Side-chain changes in a minibinder against acetylxylan esterase

The starting design was an 80-residue minibinder that sat against an acetylxylan esterase from Bacillota, mainly using its second strand, its third helix and its C-terminal tail.

Target sequence: MGIIVFLGDSITDAGRMTSDNPLGNGYVSEFAAYITEADPNWRVLNKGVDGNITEQIAGVLQRDCISYHPDYVSILVGINDVGLIVQADVPEQEKLYMLEDSIRAYHEMLFDLSRETTASVITLEPFIFPKCGKYHDWVPWQHKMSKNIRKLARNYSAHFVPLQKPLEEEIEKHGYDAVTTDGIHLTVLGQKILADIVRNAFKL

Starting design: MTLSVSANNVREFLRAHPELRSRYRYRFRYRREGGRDVLVLTLTSPGEPPTEVTITSDTDDEKPLYFAQQAAREFLGLPF

Predicted starting complex, target first:
């Protein structure tokens, strides 16, 4: 029996906390339907929590992930960290310290996973799509977050999965509103696209 | 400063502490205490010591702490 844990925020939660469906109704549910149909011995765990930032996931990593002895761990987090940084009414230097704290928490997760599990770790790029003047000031911070996550993944031999550019290409193909509801959250189609990208990143 | 509140009372607690809304940095974190998870909200302002609000639940169910977190996010005007 193989175990796959999905760690994340609202995009991963996708209604699991507010419904009777423990997989939610987003990309984790789409992925789970695909993988368990091909091999029913896989167990997929959705541990996404709406509003999660990196430190929150790090703080429950033992309970939510390591204790299951997973074969795969997927992490999608960072855009809420960016939101807190942008919202903060402080000088840019203090915002850079907030970013460092987020990256330190991400580092701790990868370190603990490398020491306490044999799991293959997939780090999904946090993404954002500005619309009508909204979220433009988040983009530089999302860029910094993405760059640092990619560097950490390399250092821990985790598989970094770019999402910003592939999802922008899908937006060009289908239209903004067909893929995202607000520039952060995905439509049903957007969630299916994300599930396909994630599935292809797994060697399953 | 350290404050404590039950997950069921978070909305009333926050209404009684409107000064918490003026803090610039908010951090939610889980901590293990006495065989149960607690949710810790840390609030900071430049040059000041942090305020910690420890939110507890009567049950092992994760949903009361989740709903308390959502109530706190709404009150604080967090972007998500």

Along the binder's second strand, R25 and R27 formed salt bridges with the target's D101 and E55, while F28 and Y30 lay against its Q56 and V60. From the binder's third helix, Y66 covered the target's M17, V49 and D50, and R73 reached its G51. The tail residues L78, P79 and F80 rested on the target's L84, Q87 and N80. All structures and effects described here came from computation, and none was measured.

The first step set Y24P against the starting design, and the predicted advantage went to the variant. In this binder loop, tyrosine had touched the target's V90, whereas proline touched both D89 and V90. Elsewhere, the binder's R29 and Y30 gained contacts with the target's E55 and Q56, although a hydrogen bond to the target's S19 was lost. Proline restricts the backbone and may have helped the two loops fit together. This variant became the working design.

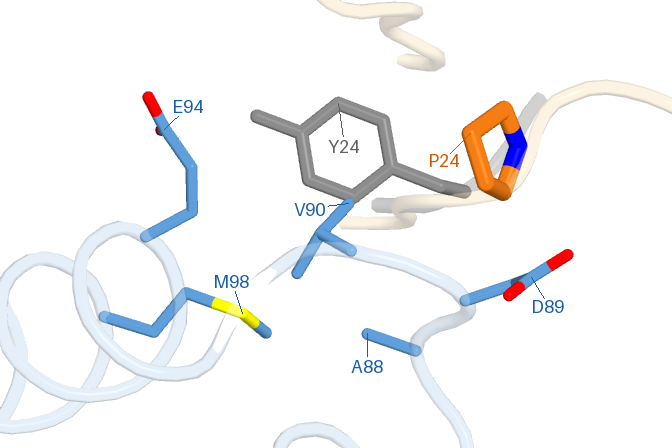
Y24P is shown with the old side chain in gray, the new one in orange and target residues, including D89 and V90, in blue. Only one of the repeated predictions is pictured each time, with dashes for its possible hydrogen bonds; the text counts only contacts that most of the models share.

With P24F, the modelled complex weakened greatly. Proline had nestled against the target's D89 and V90, but the phenylalanine variant could not be placed reliably on the target, so it had no trustworthy contacts to compare. A bulky aromatic ring may suit this loop poorly, which would also fit the earlier tyrosine. Proline stayed.

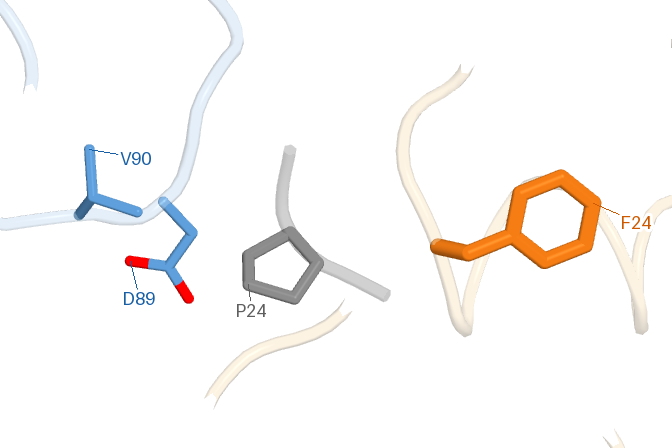
P24F is laid onto the earlier design's pose, beside the target's D89 and V90.

The P79D variant was predicted to bind far more tightly than the working design. Proline in the binder's tail had touched the target's G83, Q87 and W138, while aspartate had no lasting partner. However, the binder's F80 now met the target's W138 and left its G51, and the binder's Q69 gained a hydrogen bond to the backbone of the target's D50. The benefit was probably indirect, with a less constrained tail seating its aromatic ring better. P79D was carried forward.

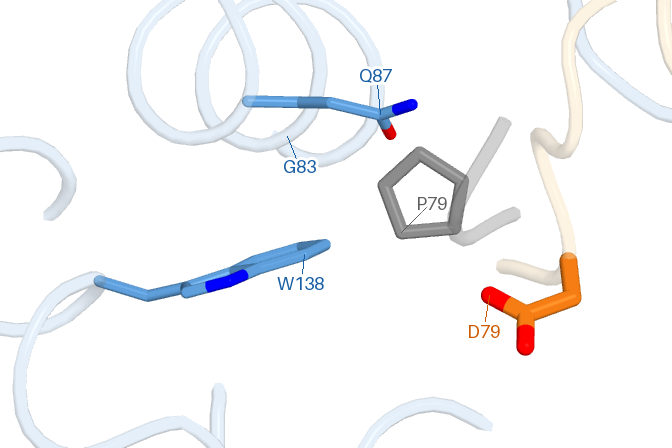
P79D is shown with the target's G83, Q87 and W138.

The next step looked at R73A, and the prediction was a large reduction in binding. Arginine had stretched from the binder's third helix to the target's G51, whereas alanine made no stable contact. The hydrogen bond from the binder's Q69 to the target's D50 backbone also disappeared. A long side chain may have been needed to reach this target loop and steady the neighboring contacts. The working design kept arginine.

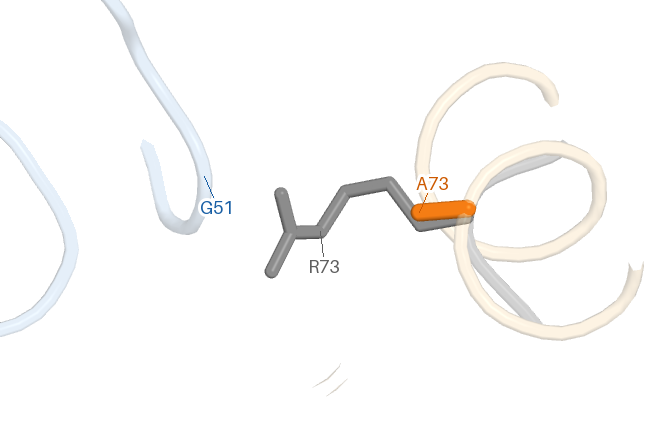
R73A is shown with the target's G51.

Between Y26R and the working design, predicted binding favored the variant. Tyrosine on the binder's second strand had only grazed the target's L84 and Q87, and arginine only grazed L84, so the direct contacts did not explain the gain. Nearby, the binder's P24 and P46 picked up the target's A88 and V90, while P24 lost a backbone hydrogen bond with the target's D89, suggesting a small shift in seating. Y26R joined the working design.

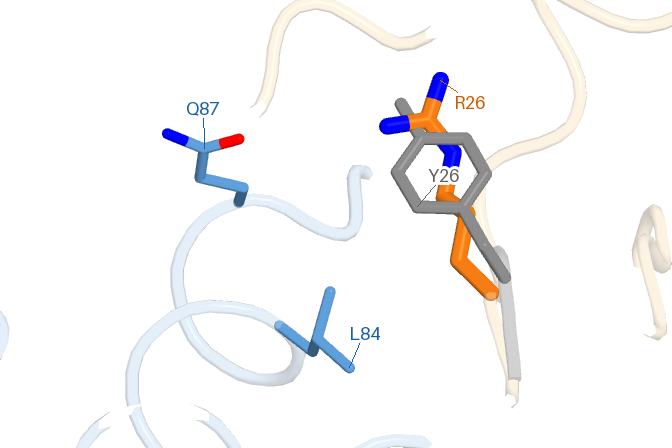
Y26R is shown with the target's L84 and Q87.

Owing to F80L, the complex was predicted to weaken. The binder's terminal phenylalanine had lain against the target's N80, G83, L84 and W138, and leucine retained only N80. A new salt bridge to the target's D50 and a hydrogen bond to its Q87 formed elsewhere but did not compensate. Leucine is also hydrophobic, yet it probably lacked the broad, flat face needed to span this patch. The change was dropped.

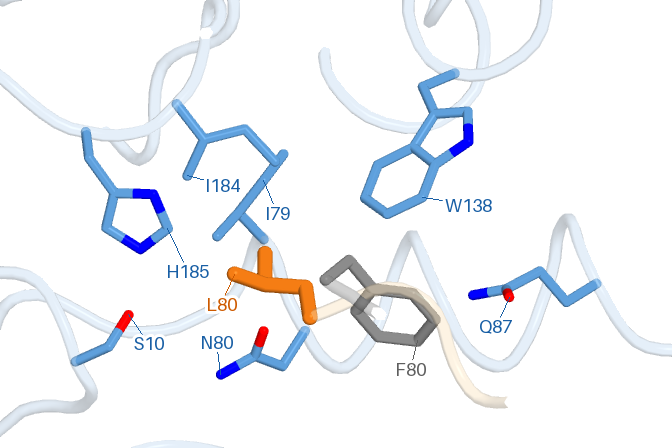
F80L is shown among target residues including N80, Q87, W138 and I184.

The F28Y variant was expected to bind less tightly than the working design. Phenylalanine on the binder's second strand had pressed against the target's I53 and Q56. Tyrosine kept both, added L84 and hydrogen-bonded to the backbone of G51, so the contacts alone did not account for the loss. One possibility is that stripping water from the hydroxyl cost more than the new bond repaid. Phenylalanine was retained.

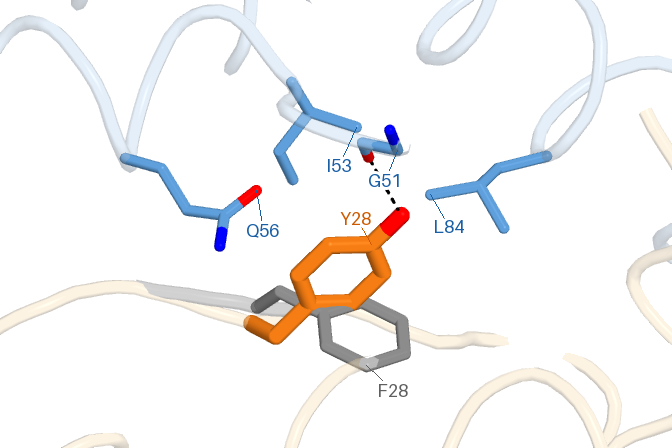
F28Y is shown with the target's G51, I53, Q56 and L84.

For Y30H, the computed verdict was essentially no effect on binding. Farther along the same binder strand, histidine preserved tyrosine's contacts with the target's Q56 and V60 and added G59. Packing against the target's E55 passed from the binder's R29 to R27, and the binder's Q69 gained a hydrogen bond to the target's N52. A smaller, more polar ring seemed adequate here, but the working design kept tyrosine.

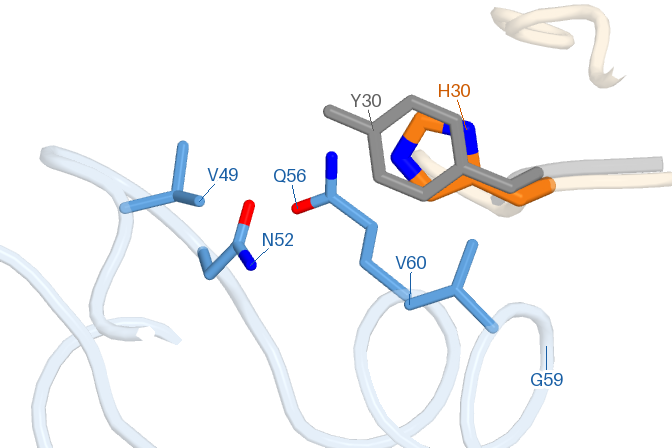
Y30H is shown with target residues including Q56, G59 and V60.

Y30R against the working design was a predicted tie. Arginine held on to the target's Q56 but gave up V60. Both it and the binder's R32 lay near the like charge of the target's R63, which lost its salt bridge with the binder's E62. These apparent penalties had little effect, perhaps because flexible, solvated side chains can ease such repulsion. The change was not kept.

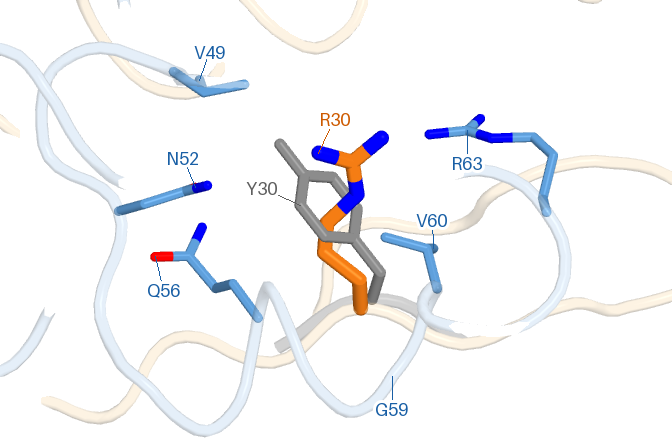
Y30R is shown with target residues including Q56, V60 and R63.

With P24K, the modelled complex stayed about as strong as before. Proline had touched the target's A88, D89 and V90, whereas lysine concentrated on D89 through packing, a salt bridge and a hydrogen bond between backbones. Polar interactions with this acidic loop residue apparently substituted for proline's wider contact. Proline remained in the working design.

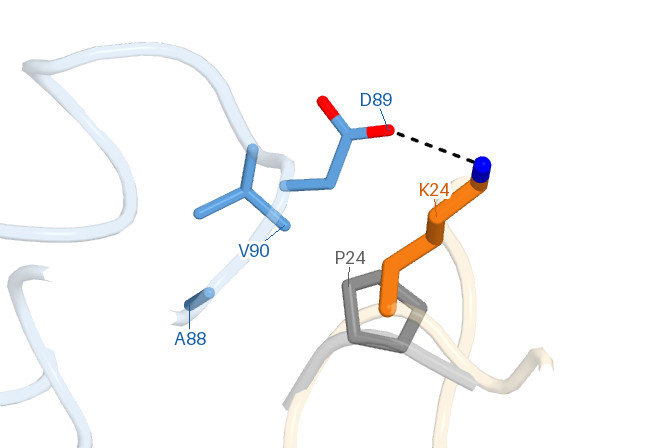
P24K is shown with the target's A88, D89 and V90.

The L78R variant was predicted to bind far less tightly than the working design. Leucine in the binder's tail had leaned on the target's L84 and Q87, while arginine found no settled contact. The binder's P24 and P46 also lost contacts along the target's A88 to V90 loop, although its R27 gained a salt bridge to the target's D101. Putting a charge where two leucines had met probably loosened this side of the interface. The change was discarded.

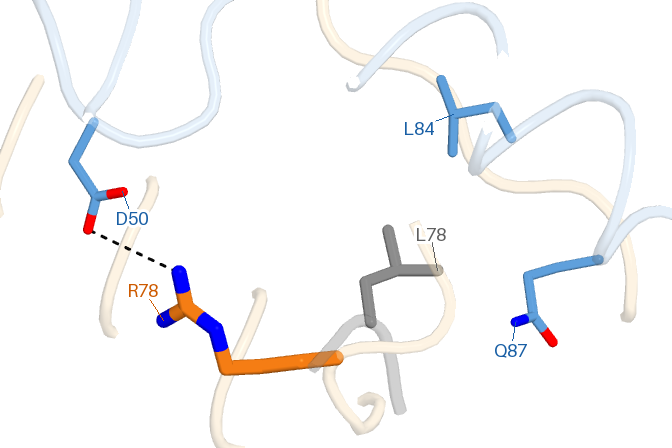
L78R is shown with the target's D50, L84 and Q87.

The following step examined L78I, and the prediction was little difference in binding. Isoleucine kept the contact with the target's L84 but not Q87, which instead hydrogen-bonded to the backbone of the binder's G77. The binder's P46 also reached the target's E94. Taken with the arginine result, this suggested that nonpolar contact with the target's L84 mattered more than exact shape. Leucine stayed.

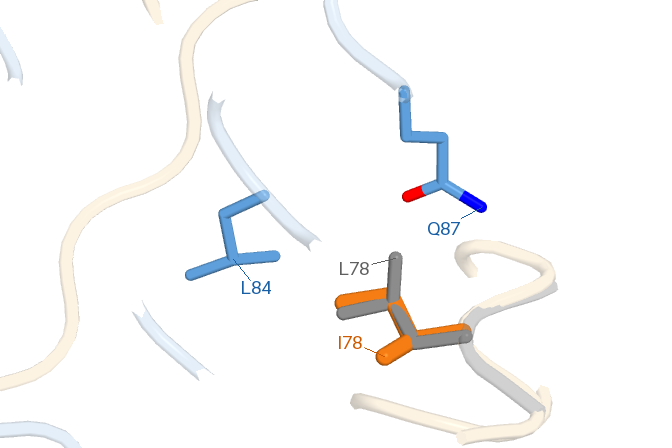
L78I is shown with the target's L84 and Q87.

When Y66N was compared with the working design, the working design had a large predicted advantage. Tyrosine on the binder's third helix had spanned two target loops, touching M17 and T18 in one and V49 and D50 in the other. Asparagine reached only M17 and V49. Its short, polar amide was probably a poor replacement for a ring covering methionine and valine. Tyrosine was kept.

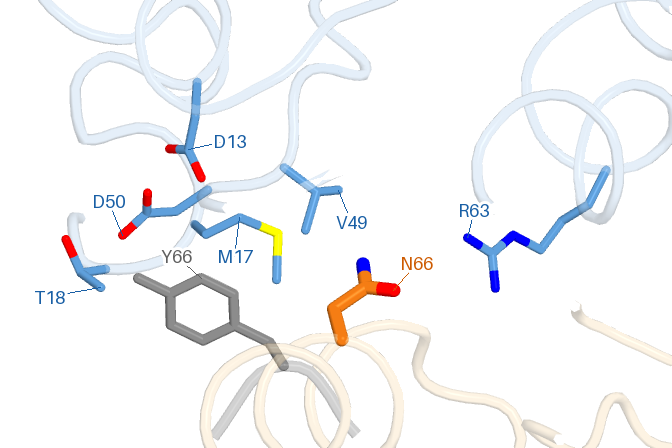
Y66N is shown with target residues including M17, T18, V49 and D50.

After K63R, the computed strength of the complex remained much the same. Lysine on that binder helix had rested on the target's M17, and arginine did likewise while adding a hydrogen bond to the M17 backbone. Both are long and positively charged, and the added bond may simply have replaced one to water. The working design kept lysine.

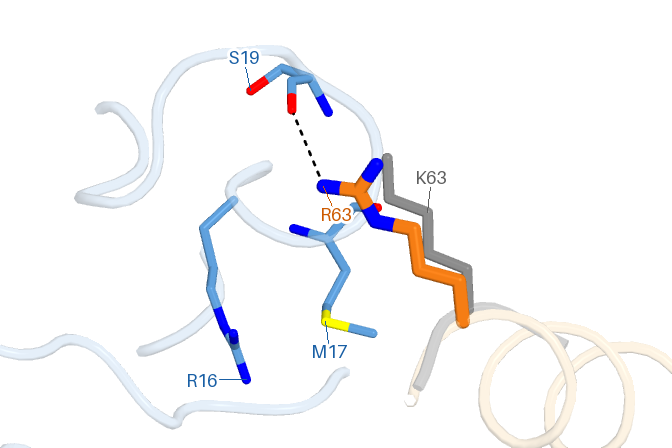
K63R is shown with the target's R16, M17 and S19.

The F80Y variant was expected to bind about as tightly as the working design. At the binder's terminus, tyrosine still lay against the target's N80, G83 and W138, added I184, and exchanged packing on L84 for a hydrogen bond to its backbone. Alongside the leucine result, this pointed to the aromatic ring as the useful feature. Phenylalanine remained.

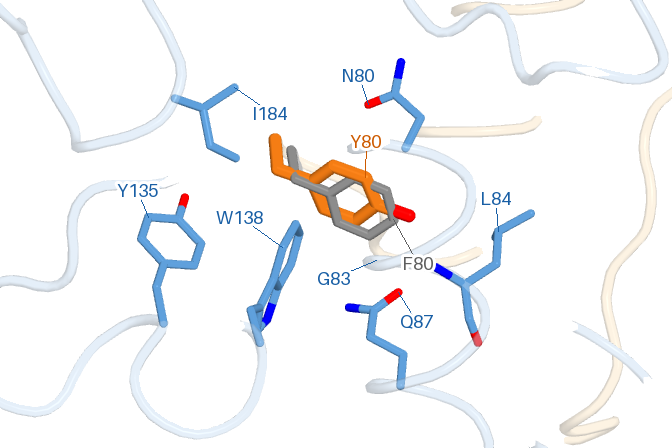
F80Y is shown with target residues including N80, G83, L84, W138 and I184.

Y30F came next, and the predicted call was no appreciable effect on binding. Phenylalanine on the binder's strand kept tyrosine's contacts with the target's Q56 and V60 and added G59, so the hydroxyl appeared dispensable. Every side chain tried here touched the target's Q56, which may have been enough. The change was not adopted.

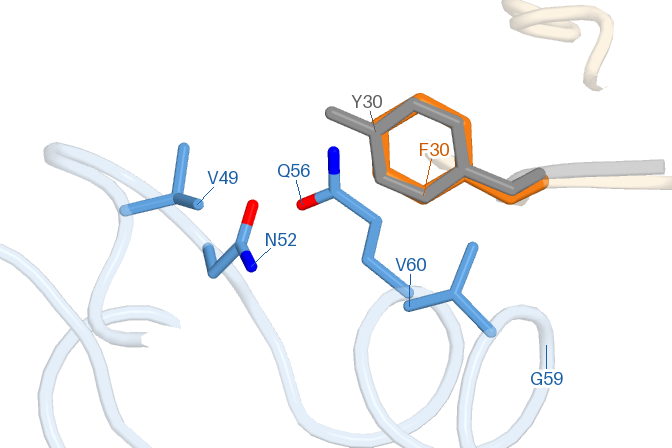
Y30F is shown with target residues including Q56, G59 and V60.

The best design overall carried Y24P, Y26R and P79D. It was predicted to bind far better than the starting design, and its interface was modelled with confidence.

Final design: MTLSVSANNVREFLRAHPELRSRPRRRFRYRREGGRDVLVLTLTSPGEPPTEVTITSDTDDEKPLYFAQQAAREFLGLDF

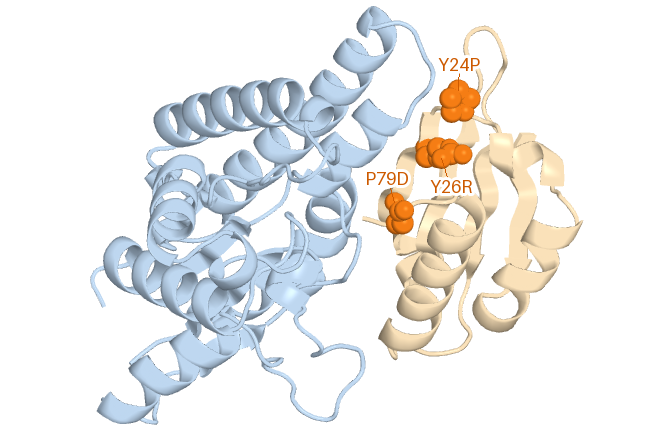
The final complex is shown with the target in pale blue, the binder in pale orange and the side chains that differ from the start as orange spheres.

For this target, the predictions favored a binder with tyrosine at 66 across the target's M17 and V49 loops, arginine at 73 reaching its G51, and phenylalanine at 28 against its I53 and Q56. In the binder's tail, they favored leucine or isoleucine at 78 on the target's L84, aspartate over proline at 79, and phenylalanine or tyrosine at 80 against the target's W138. Proline or lysine suited binder position 24 and arginine suited 26, while 30 accepted varied side chains and 63 took lysine or arginine. The predictions argued against an aromatic ring at 24, a hydroxyl on the ring at 28, arginine at 78, and smaller side chains at 66, 73 or 80.